# Varying a minibinder against a clostridial dehydrogenase

Target, an NAD(FAD)-dependent dehydrogenase from Clostridia, or one domain of it: MKRELTCIICPRGCLLTAEVENGTVTVRGNGCPRGVTYAETECTHPRRTVTSTVRVSNRENTMVSVKTREPVDKADMFKVIERLRAAAVSAPVAIGDIVLADVCGTDIVATKEID

Starting minibinder, 94 residues: SNEEEEYRIMREFYKGFARGVLKEVRQMKNLGQRIEILMDLLKQLIDFEKFQPGIRRLNAELFAIKDELNAGASISSIKSKLENVIEGILEMIQ

The two are predicted to dock like this:
């Protein structure tokens, strides 16, 4: 299998070609070794940091930005978003506060302060 | 299709999120954290093939802004550059 990827690990933005054969990934077009690692991961176990908002239950029309503390499997992104759409948190909120624990293998933490 | 509906939902979600980050950037607090959040946002958008050229450009800009902030550039300068990036994101996902 052959995939074309844009490497976003650094500002160069290398256009990579990755060929996957029986669990082996061959990468071309990388400007450094990190491009190889990036492409291998994307072809085998793609992971994403999910950013979202959560309702602040004790404030009118108020949302707080959140993110997954650790990346989740790409296949779980929509599940994380659905869990967050149903969730709420009470102010005050500090940056780094756990909003939801153990969602698809990671805590969800606040990225904004709400008084 | 389910895929097209999911795409539309995700696009509206990301527009709202980006607008929220824009309001936060205008408050000039925690701009380093806003840079990281925007980088994470671009990583989520990379799954949409039509956005990849825009993401390549905007990601490079975010790295440059991060370097400038770490080098002690004025908060006002960083704010302005982040506003331009966010406006670029909104234009891209429109």
């Amino acid at each position: 299998m052959k995939r074309e990827l844009t490497c976003i690990i650094c500002p160069r933005g290398c256009l990579l070609t990755a060929e996957v054969e029986n669990g082996t990934v061959t990468v071309r077009g990388n400007g450094c070794p990190r491009g190889v690692t990036y492409a291998e991961t994307e072809c085998t176990h793609p992971r994403r940091t999910v950013t979202s908002t959560v309702r602040v239950s004790n404030r009118e029309n108020t949302m707080v930005s959140v993110k997954t503390r650790e990346p989740v499997d790409k296949a779980d992104m929509f599940k994380v978003i659905e869990r967050l759409r149903a969730a709420a948190v009470s102010a005050p909120v500090a940056i780094g506060d756990i909003v939801l624990a153990d969602v698809c293998g990671t805590d969800i933490v606040a990225t904004k302060e709400i008084d | 299709s389910n895929e097209e509906e999911e795409y539309r939902i995700m696009r509206e979600f990301y527009k709202g999120f980006a607008r929220g980050v824009l309001k936060e950037v205008r408050q000039m607090k925690n701009l380093g954290q806003r840079i990281e959040i925007l980088m994470d946002l671009l990583k989520q958008l990379i799954d949409f093939e039509k956005f990849q050229p825009g993401i390549r450009r905007l990601n490079a800009e975010l790295f440059a802004i991060k370097d400038e902030l770490n080098a002690g550039a004025s908060i006002s300068s960083i704010k302005s550059k982040l506003e331009n990036v966010i406006e670029g994101i909104l234009e891209m996902i429109q």

Three binder helices meet the target. Helix 1 lies against a target strand (Thr51 to Thr53) and helix (Phe78, Ile81). Helix 2 and the following loop run from target Thr111 to Arg48 and Lys74, while helix 3 covers the target loop from Ile8 to Gly13.

All structures and outcomes here are computed, not measured. Each step modifies the current lead, the best design so far.

## Step 1: E24N/D47W

Does E24N/D47W give stronger predicted binding than the starting design?

Prediction: No, binding weakens. Binder Glu24 originally forms a salt bridge with target Lys112, and binder Asp47 with target Arg48 and Lys74. Removing both acids may cost these pairings, but the variant cannot be placed reliably, and neither substitution can be blamed alone.

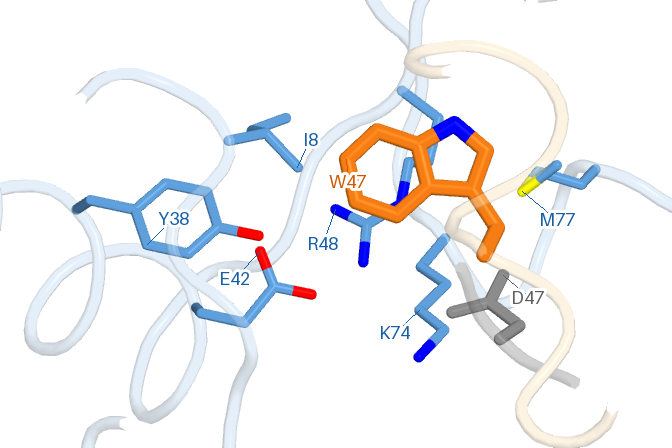
D47W, with the old side chain gray, the new one orange, and target residues including Arg48 and Lys74 blue. Dashes in these pictures mark polar contacts in a single prediction; some don't hold up in repeat predictions, and the text doesn't count them.

## Step 2: F13Y/N30M

Is F13Y/N30M modelled as a stronger binder than the current lead, or a weaker one?

Prediction: Neither; it binds about equally. The ring at binder position 13 trades target Ser52 for Ile81. Binder Met30 settles against target Ile95 as binder Gln33 leaves it, so gains may offset losses.

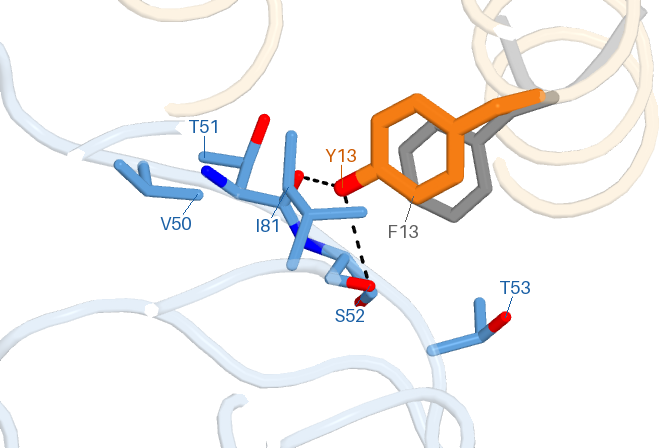
F13Y near target Ser52 and Ile81.

## Step 3: L41F/R56G

What is the computed verdict on L41F/R56G: help, hindrance or neither?

Prediction: Neither, really. Binder position 41 only grazes target Thr51 with either residue. Binder Gly56 gives up arginine's packing against target Thr6 and Gly13 and its hydrogen bond to the Gly13 backbone, suggesting these are dispensable here.

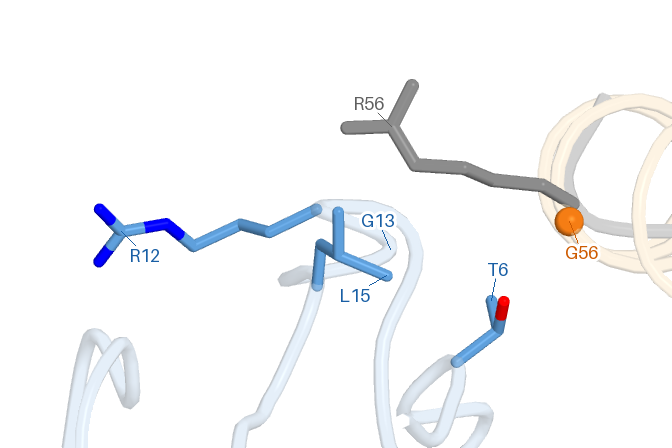
R56G near target Thr6 and Gly13.

## Step 4: M10I/I46D

Is M10I/I46D expected to make the binder stickier?

Prediction: No, about equally sticky. Binder position 10 loses its packing against target Phe78 and Ile81. Binder Asp46 gains a salt bridge with target Arg48 but sits near the like-charged target Glu42, which may cancel the benefit.

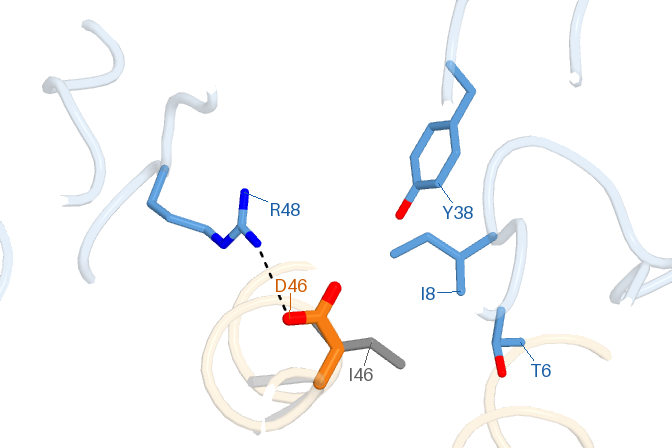
I46D near target Ile8 and Arg48.

## Step 5: K43H

What does K43H do to the predicted affinity?

Prediction: Raises it greatly. Binder Lys43, on helix 2, rests against target Ile8. Histidine keeps that contact, packs against target Arg48 and hydrogen-bonds to target Glu42 and Arg48, while its backbone also bonds to Arg48. A compact, largely neutral ring probably suits an arginine neighbour better than a positive lysine does. K43H is carried forward.

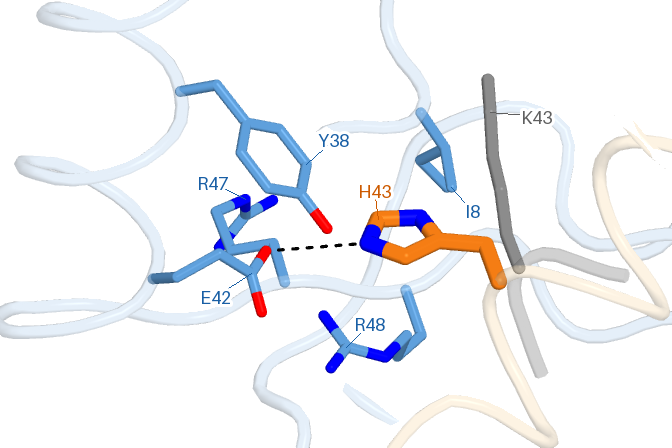
K43H near target Ile8, Glu42 and Arg48.

## Step 6: N59E

Is N59E neutral for modelled binding?

Prediction: No, it is highly detrimental. Binder Asn59, on helix 3, packs against target Ile8 and hydrogen-bonds to its backbone. Glutamate is longer, charged and lacks the amide's hydrogen-bond donor, which may break this link. No dependable model of the complex emerges to check that.

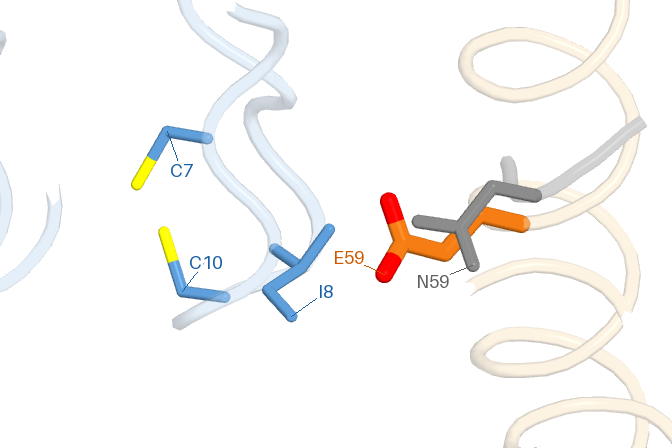
N59E near target Cys7, Ile8 and Cys10.

## Step 7: D40S

Does D40S strengthen predicted binding over the current lead?

Prediction: No, the two roughly match. Aspartate and serine both lie against target Thr49, so the negative charge at this helix 2 position appears unnecessary.

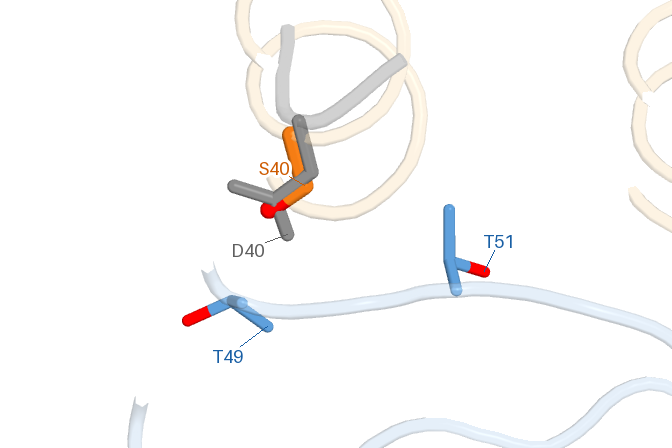
D40S near target Thr49 and Thr51.

## Step 8: F17V

Which better describes the modelled F17V variant: stronger than the current lead, or weaker?

Prediction: A much stronger binder. Binder Phe17 spans target Thr51, Ser52 and Thr53, whereas valine keeps only Ser52. Further along helix 1, binder Glu6 and Ile9 gain contact with target Phe78, and Ile9 with target Arg85. The smaller side chain may let the whole helix sit better. F17V is carried forward.

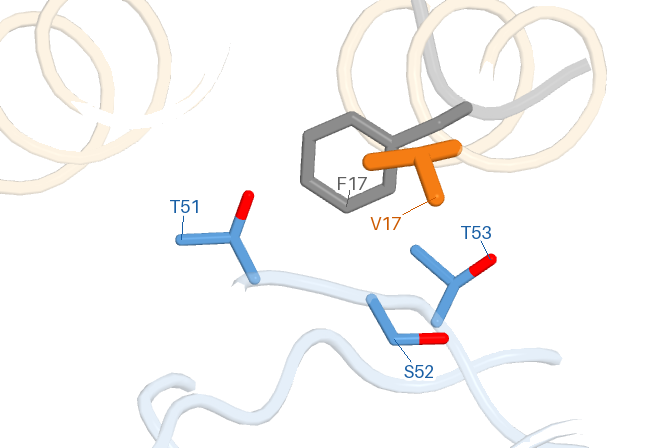
F17V near target Thr51, Ser52 and Thr53.

## Step 9: R34N

Is R34N expected to help binding, hinder it, or neither?

Prediction: A major hindrance. Binder Arg34, on helix 2, hydrogen-bonds to the backbone of target Thr111; asparagine bonds to target Lys112 instead. Binder Glu24 also loses its hydrogen bonds to target Ser65, and binder Tyr14 leaves target Ile81. Arginine's reach may help position the neighbouring helix.

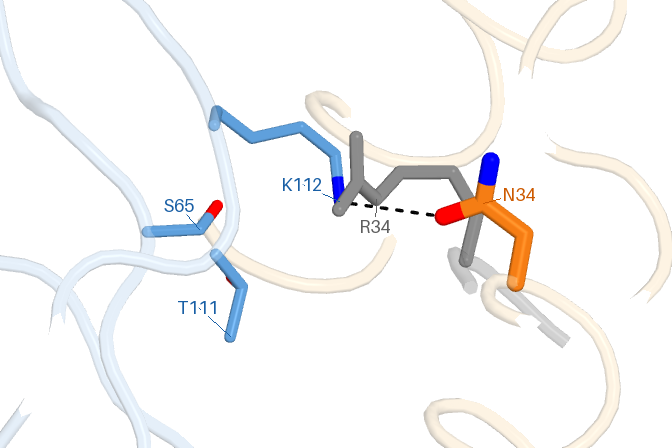
R34N near target Ser65, Thr111 and Lys112.

## Step 10: E6K/A18L

Does E6K/A18L make the modelled binder stickier?

Prediction: No, about as sticky as before. Binder position 6 lets go of target Phe78, and position 18 has no lasting target contact with either residue. Both helix 1 positions seem peripheral.

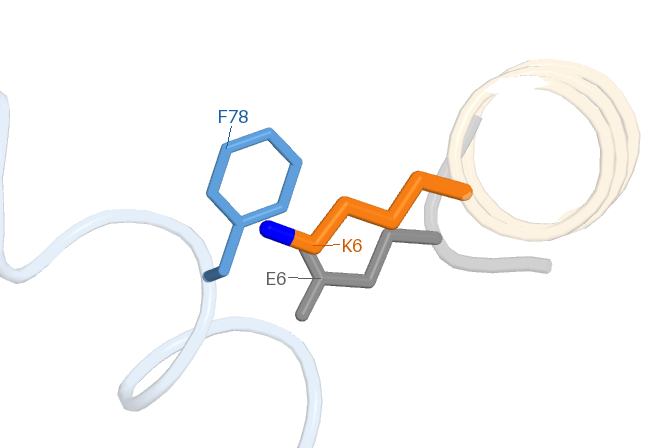
E6K near target Phe78.

## Step 11: G16Y/N30V

What does G16Y/N30V do to the computed affinity?

Prediction: Nothing meaningful. Binder Tyr16 reaches target Met63, where glycine only skimmed target Thr53, and binder Val30 loses a faint contact with target Ile95. The added packing brings no evident benefit.

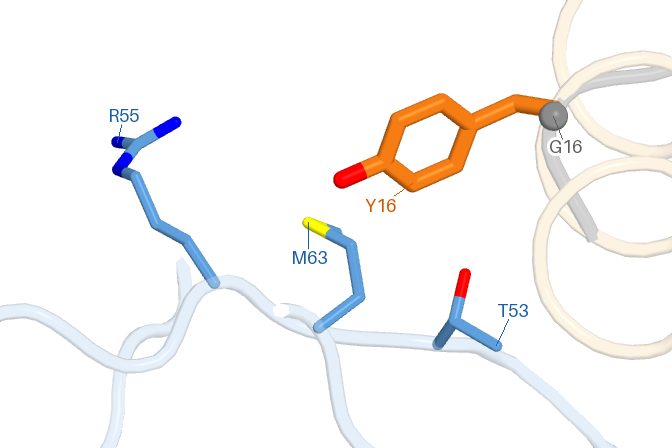
G16Y near target Thr53 and Met63.

## Step 12: D40I

Is D40I neutral as far as predicted binding goes?

Prediction: Yes, neutral. Isoleucine keeps the contact with target Thr49 and adds Thr51, but helix 1 loses contacts with target Phe78, Ile81 and Leu84, perhaps an even trade. The current lead stays.

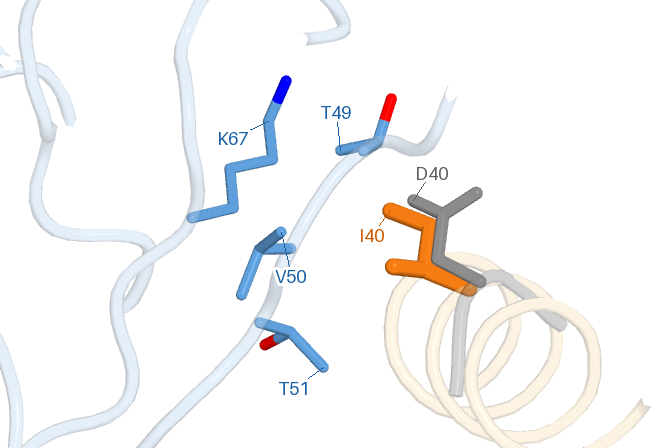
D40I near target Thr49 and Thr51.

## Step 13: E24D

Does E24D bring stronger predicted binding than the current lead has?

Prediction: No, binding weakens. In the current lead, binder Glu24 touches target Lys112 and hydrogen-bonds to the side chain and backbone of target Ser65. Aspartate forms a salt bridge with Lys112 but loses Ser65, probably because it is too short. Reaching that strand seems to matter more than pairing charges.

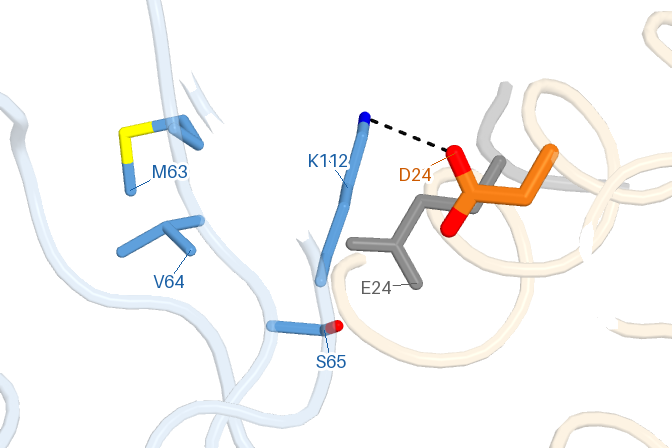
E24D near target Ser65 and Lys112.

## Step 14: F63M

Is F63M modelled as stronger or weaker than the current lead?

Prediction: Neither; it binds equivalently. On helix 3, methionine covers target Ile9, Cys10 and Pro11 just as phenylalanine does. A large nonpolar side chain apparently suffices, with or without a ring.

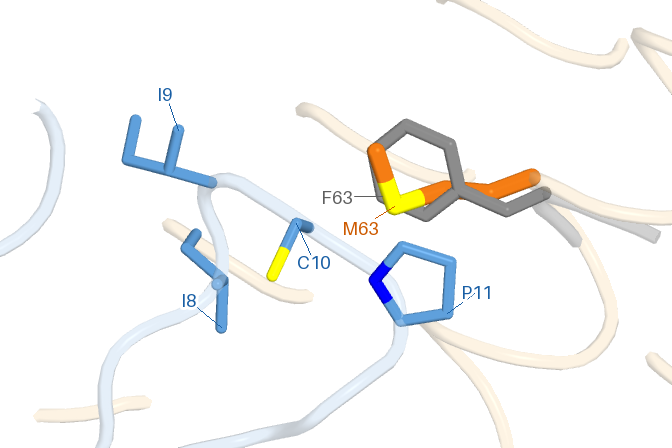
F63M near target Ile9, Cys10 and Pro11.

## Step 15: E24F/D40I

What is the computed verdict on E24F/D40I for binding?

Prediction: A help. Binder Phe24 exchanges glutamate's hydrogen bonds for packing across target Thr53, Met63, Val64 and Ser65, while binder Ile40 again meets target Thr49 and Thr51. D40I alone is neutral in the same design, so the gain probably comes from the ring covering these strands, though the two may cooperate. Both are carried forward.

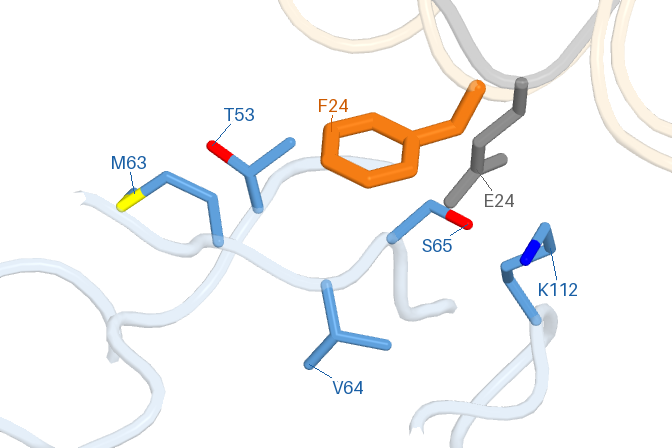
E24F near target Thr53, Met63, Val64 and Ser65.

## Step 16: R56A/F63D

Is R56A/F63D expected to make the binder stickier?

Prediction: No, less sticky. Binder Ala56 retains little of arginine's contact with target Thr6, Gly13 and Leu15, and binder Asp63 scarcely reaches target Ile9, Cys10 and Pro11. Since losing Arg56 is tolerated in step 3, a short, charged residue facing this nonpolar loop is the likelier cause, although neither substitution is tested alone.

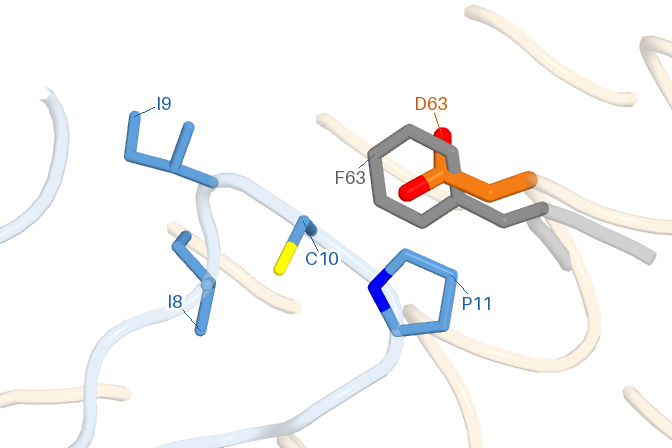
F63D near target Ile9, Cys10 and Pro11.

## The final design: F17V/E24F/D40I/K43H

The best design comes from step 15 and is predicted to bind far better than the start, with a confidently modelled interface.

Final sequence: SNEEEEYRIMREFYKGVARGVLKFVRQMKNLGQRIEILMILLHQLIDFEKFQPGIRRLNAELFAIKDELNAGASISSIKSKLENVIEGILEMIQ

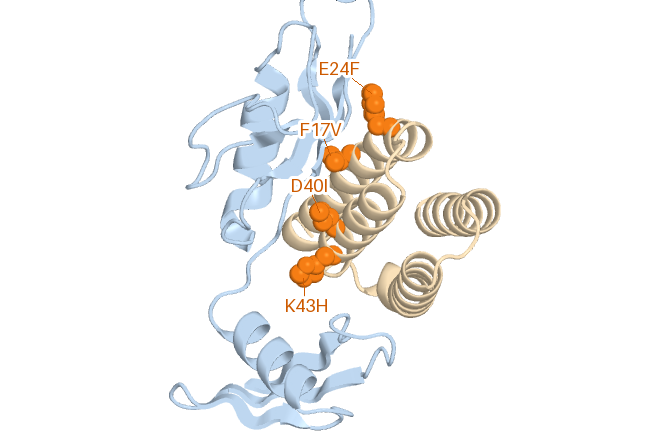
The final complex, target pale blue and binder pale orange, with the side chains changed by F17V/E24F/D40I/K43H as orange spheres.

## What this target wants from a binder

On helix 1, the predictions favor a small nonpolar residue such as valine at 17, facing target Ser52, and an aromatic ring at 24, across target Thr53 and Met63 to Ser65.

On helix 2, they favor histidine at 43, beside target Ile8 and Arg48. They also prefer arginine to asparagine at 34, although its direct contact does not persist in the final model. Position 40 accepts acidic, small polar or nonpolar side chains.

On helix 3, they favor asparagine at 59, bonded to the backbone of target Ile8, and phenylalanine or methionine at 63, over target Ile9 to Pro11.

They argue against N59E, R34N and E24D. Less certainly, since the evidence comes from paired substitutions, they also argue against placing an acid at 63 or removing binder Asp47, which bridges target Arg48 and Lys74.